# Antibody variants against a Vagococcus thioredoxin-like protein

The target is a thioredoxin-like fold domain-containing protein from Vagococcus.

Target sequence: MNMGMTEVDTTKVDNNLGIIYGSDSAPVTIIEYINLRCPYCKQWWDERSPLIDKYVAEGKVKQVIKLFDKEKESLQRGNVMHQYVPNNMTAKEAIAKIYDTQDQWGDLSLDGVAEFAVNKLGLDRQPETESMTKKIAEECKENGVFFIPTMVINDHVFDQKISDEDLVSLLEKK

Starting antibody Fv, numbered sequentially along each chain: VH: QITLKESGPTLVKPTQTLTLTCTVSGFSLTDYSVHWIRQPPGKALEWLGVISKHGWKYYNAAFMSRLTITKDNSKNQVVLTMNNMDPVDTATYYCARGNPGRKGFKYWGQGTLVTVSS VL: DIQMTQSPSSLSASVGDRVTITCKASQDIDFPLAWYQQKPGKAPKLLIYDASNRATGVPDRFSGSGYGTDFTFTISSLQPEDIATYFCQQNFMTPYTFGQGTKLEIK

All structures and effects on binding here are a computer model's estimates, not measurements.

## Light CDR1

Round 1. After light F31S, how well does the antibody bind?

Prediction: Probably less well than the starting design, which is kept. The phenylalanine rests against target K141 and F146, whereas serine hardly reaches them. Heavy K103 also loses its hydrogen bond to the target K141 backbone, and light D30 its salt bridge to target K70. A new bridge from light D50 to target K141 apparently cannot compensate.

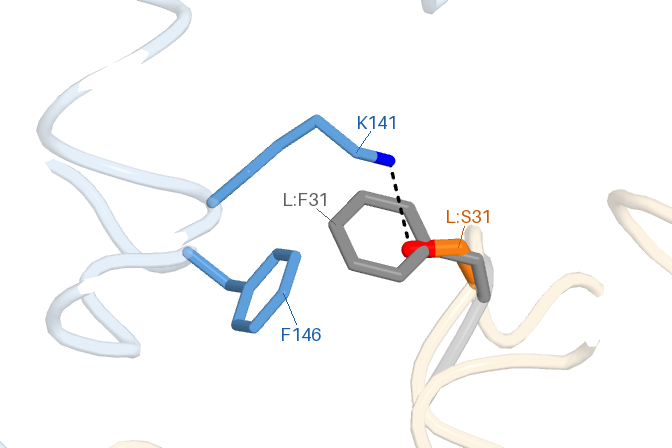
Light F31S, with the old side chain in gray, the new one in orange, and target K141 and F146 in blue. Throughout, dashed lines are the polar contacts of just the one model drawn; the text counts only contacts that most of the models share.

Round 2. Is the light D30S version a better binder than the starting design?

Prediction: No, they are on par, and aspartate stays. Serine gives up the salt bridge to target K70 and most of the contact with target F146, suggesting that aspartate gains little from either.

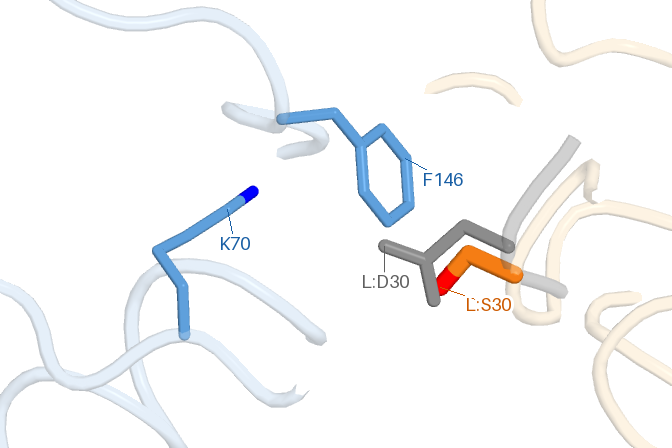
Light D30S beside target K70 and F146.

Round 3. Does light D30E retain, exceed or fall short of the starting design's binding?

Prediction: It exceeds it, making this the best design so far. Like aspartate, glutamate pairs with target K70 and touches target F146. Its extra carbon may let the charges meet more comfortably, though the contacts alone do not explain the gain.

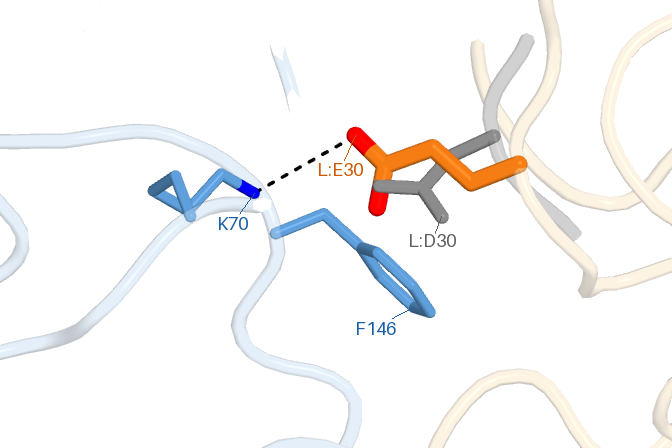
Light D30E beside target K70 and F146.

## The loops around the target's N-terminal stretch

Round 4. Is heavy W56D expected to strengthen or weaken binding?

Prediction: It should strengthen it, and the mutation is kept. Neither residue at this CDR2 position touches the target consistently, and light E30 loses contact with target F146, so the contacts leave the improvement unexplained.

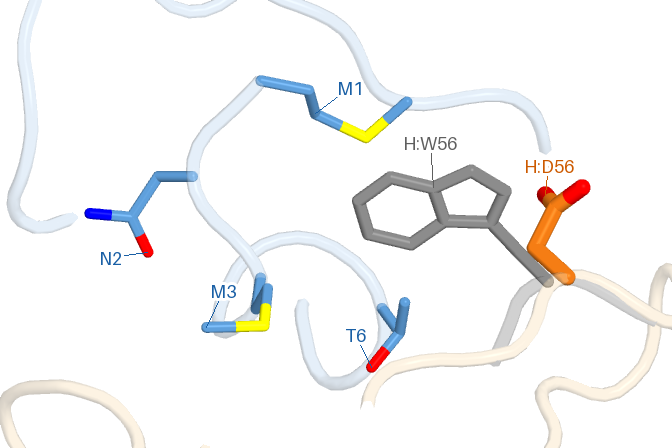
Heavy W56D with target M1, N2, M3 and T6.

Round 5. How does heavy G101A/light P32L change binding?

Prediction: It erodes it severely, and both mutations are dropped. In heavy CDR3, alanine keeps glycine's backbone hydrogen bond with target E7 and adds contact with target N143. In light CDR1, leucine meets target F146 as proline does. However, heavy K103 loses its bond to the target K141 backbone, while heavy R102 and light M93 no longer rest against target G144 and F147, respectively. Added bulk at either site may displace the loops.

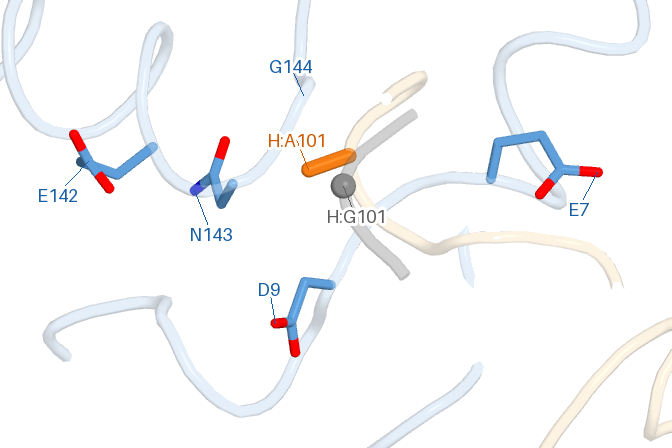
Heavy G101A with target E7, D9, E142, N143 and G144.

Round 6. Does heavy N99Y favour binding or disfavour it?

Prediction: It disfavours it, so asparagine stays. This CDR3 residue goes from grazing target E7 to bonding with it through the backbone. Meanwhile, heavy K103 trades its bond to the target K141 backbone for a salt bridge with target E142, apparently a poor exchange.

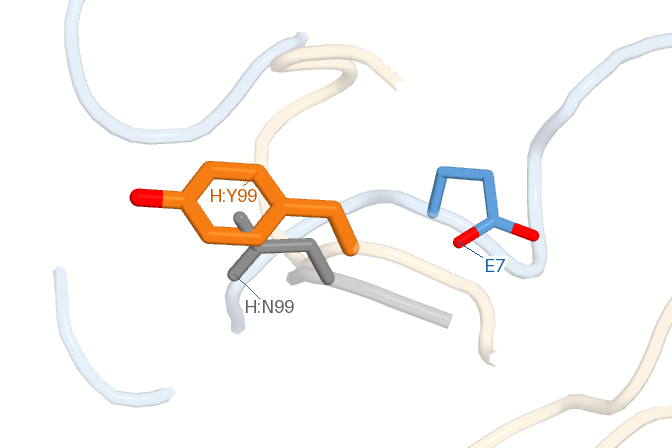
Heavy N99Y beside target E7.

Round 7. With light T94Y, how well does the antibody bind?

Prediction: Probably better than the best design so far, so tyrosine is carried forward. Threonine at this CDR3 position touches only target M3. Tyrosine lies along target N2, G4 and E7, hydrogen-bonds to T6 and E7, and pairs backbone to backbone with N2. Heavy R102 also gains a bond to the target M3 backbone. A long ring with a polar tip seems well suited to spanning this stretch.

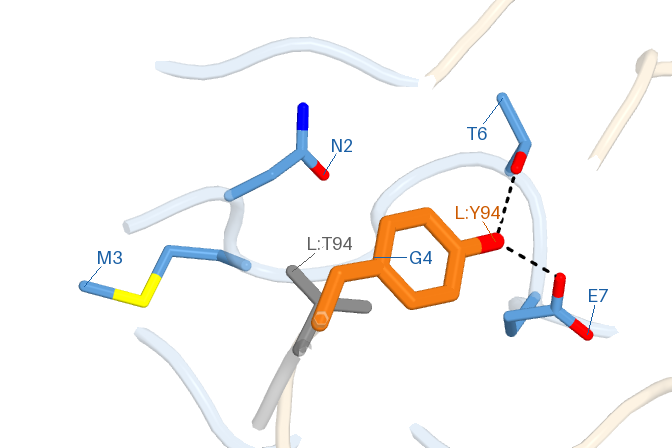
Light T94Y with target N2, M3, G4, T6 and E7.

Round 8. Is heavy N99H/light M93H a better binder than the best design so far?

Prediction: No, it is a far poorer one, and neither mutation is kept. Heavy H99 only brushes target E7, as asparagine does. In light CDR3, M93 touches target M1, M3 and F147, but histidine retains just F147. The backbone pairing also shifts: heavy G101 releases target E7, while heavy P100 bonds to target V8 and D9. Either mutation, or both, could be responsible.

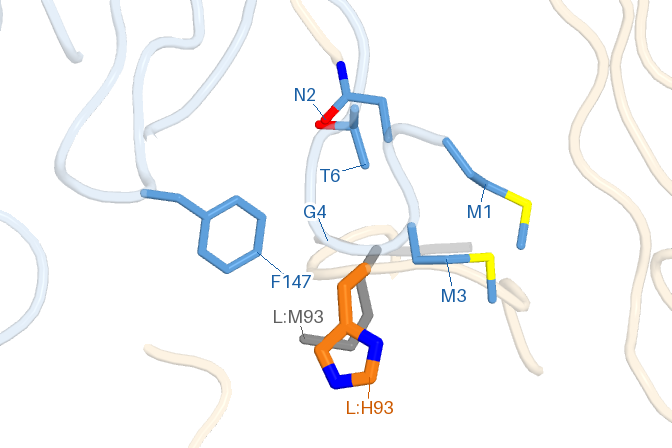
Light M93H with target M1, N2, M3, G4, T6 and F147.

Round 9. Does heavy G98L/light F92Y match, exceed or fall short of the best design so far?

Prediction: It exceeds it, and both mutations are kept. In heavy CDR3, leucine reaches target E7, where glycine makes no lasting contact, and heavy S33 gains a hydrogen bond to that glutamate. In light CDR3, tyrosine preserves phenylalanine's aromatic contacts with target F146 and F147. Neither mutation is tried alone, so the credit cannot be assigned.

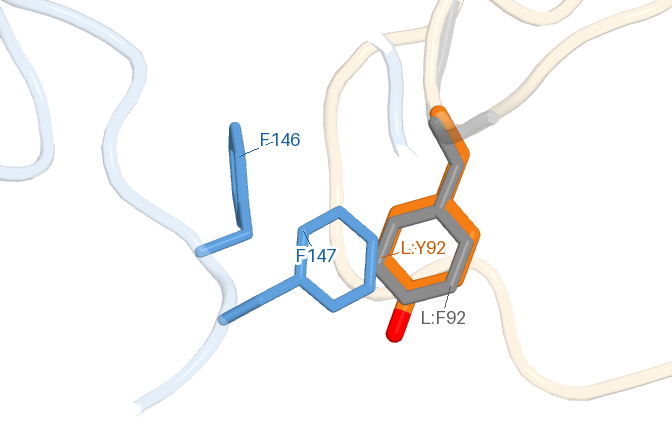
Light F92Y beside target F146 and F147.

## Heavy CDR2, CDR3 and their neighbours

Round 10. Is heavy K103R expected to strengthen or weaken binding?

Prediction: It should weaken it greatly, so lysine stays. This CDR3 lysine bonds to the target K141 backbone and leans on target E142. Arginine bonds to the E142 backbone instead and forms a salt bridge with its side chain, but sits near the positive target K12. The lost bond and charge repulsion may outweigh those gains.

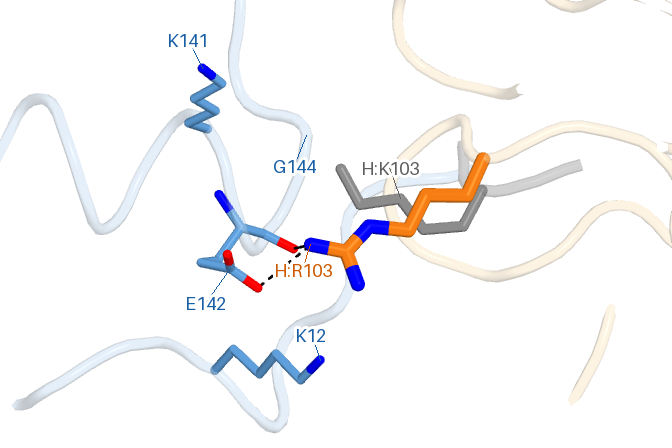
Heavy K103R with target K12, K141, E142 and G144.

Round 11. Briefly, what does heavy V50Y do to binding?

Prediction: It erodes it and is set aside. Valine in CDR2 scarcely reaches target E7, whereas tyrosine hydrogen-bonds to target N2 and T6. Yet light Y94 loses its backbone pairing with target N2, heavy Y58 its contact with the same residue, and light M93 its contact with target M1. The large ring probably crowds useful neighbours.

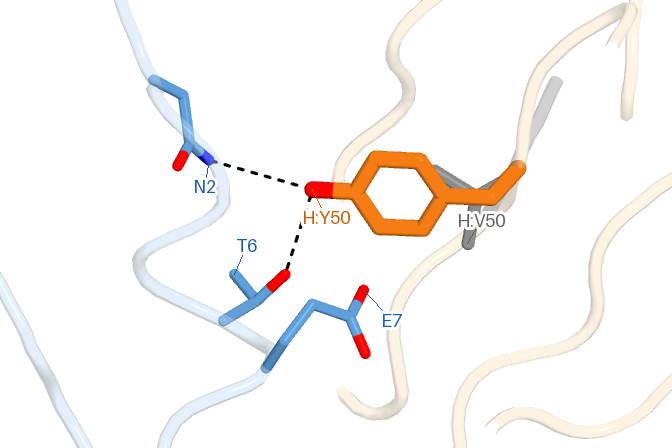
Heavy V50Y with target N2, T6 and E7.

Round 12. Does heavy V50H/P100R favour binding or disfavour it?

Prediction: Neither, it seems, and the best design so far stands. Histidine stays at the fringe of target E7, as valine does, and grazes target T6. Arginine takes over proline's contact with target D9. Both positions may be tolerant, or the effects may cancel.

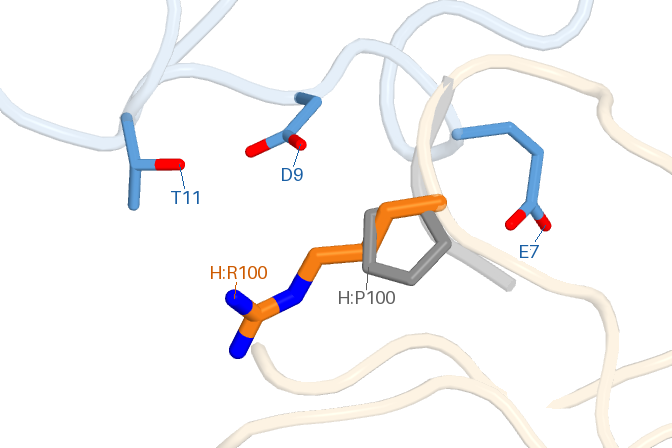
Heavy P100R with target E7, D9 and T11.

Round 13. After heavy K103P, how well does the antibody bind?

Prediction: Probably far less well, so lysine again stays. Proline cannot donate lysine's hydrogen bond to the target K141 backbone, and it loses contact with target E142. Light F31 also slips off target K141, and heavy R102 releases the target M3 backbone, suggesting that the rigid ring distorts the loop.

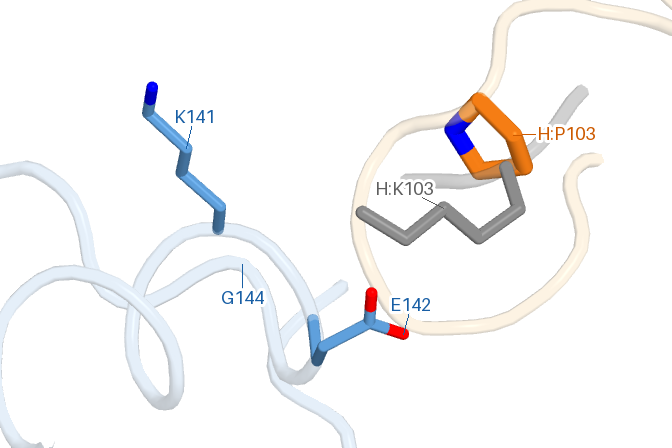
Heavy K103P with target K141, E142 and G144.

Round 14. Is the heavy H54Y version a better binder than the best design so far?

Prediction: No, it is poorer, and histidine remains. Both CDR2 residues bond to the target D155 backbone and touch target H156. Tyrosine adds a hydrogen bond to target D155, but neither it nor heavy K53 now nestles against that residue. The smaller ring may simply fit better.

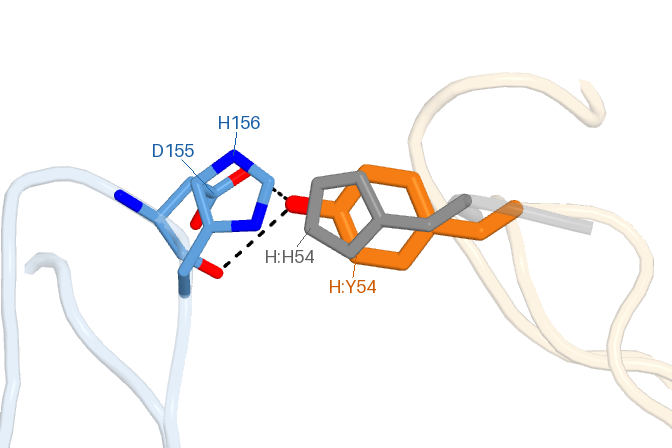
Heavy H54Y beside target D155 and H156.

Round 15. Does heavy Y58N/light M93Y retain, exceed or fall short of the binding of the best design so far?

Prediction: It exceeds it, and both mutations are kept. In heavy CDR2, asparagine replaces tyrosine's surface contact with target N2 by a hydrogen bond. Light Y93 keeps methionine's contacts with target M1, M3 and F147. The gain could come from the new bond, a broader ring on that hydrophobic patch, or both.

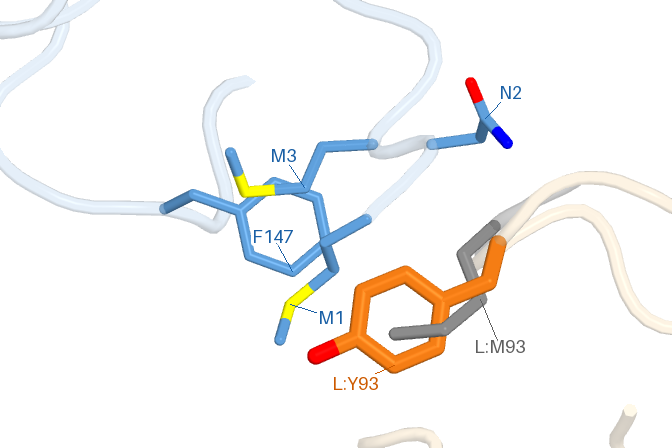
Light M93Y with target M1, N2, M3 and F147.

## The whole interface

The best design overall comes from round 15 and carries heavy W56D/Y58N/G98L and light D30E/F92Y/M93Y/T94Y. It is predicted to bind far better than the starting design, and its interface is modelled with confidence.

Final sequence: VH: QITLKESGPTLVKPTQTLTLTCTVSGFSLTDYSVHWIRQPPGKALEWLGVISKHGDKNYNAAFMSRLTITKDNSKNQVVLTMNNMDPVDTATYYCARLNPGRKGFKYWGQGTLVTVSS VL: DIQMTQSPSSLSASVGDRVTITCKASQDIEFPLAWYQQKPGKAPKLLIYDASNRATGVPDRFSGSGYGTDFTFTISSLQPEDIATYFCQQNYYYPYTFGQGTKLEIK

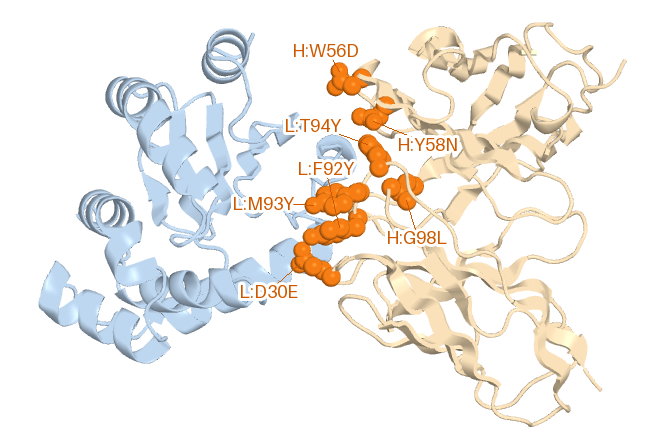
The final complex, with the target in pale blue, the antibody in pale orange, and side chains that differ from the start as orange spheres.

Along the target's N-terminal stretch, the predictions favour tyrosine at light 94 and hydrogen bonds to target E7 from heavy S33, H35 and the G101 backbone. Leucine at heavy 98 and asparagine at heavy 58 are also favoured, each as part of a pair. Aspartate is preferred to tryptophan at heavy 56, for reasons that remain unclear.

Over target M1, M3, F146 and F147, they favour aromatic side chains at light 31, 92 and 93, with glutamate at light 30 facing target K70. They favour histidine at heavy 54 against target D155 and H156, and especially lysine at heavy 103: every variant that loses its bond to the target K141 backbone is predicted to bind less well. Heavy R102, which is never varied, links the N-terminal stretch to target G144 and F146.

The predictions argue against serine at light 31, arginine or proline at heavy 103, and tyrosine at heavy 50, 54 or 99. They also disfavour the pairs heavy G101A/light P32L and heavy N99H/light M93H. On this target, a new polar contact seems a poor bargain when it displaces an established bond to the backbone.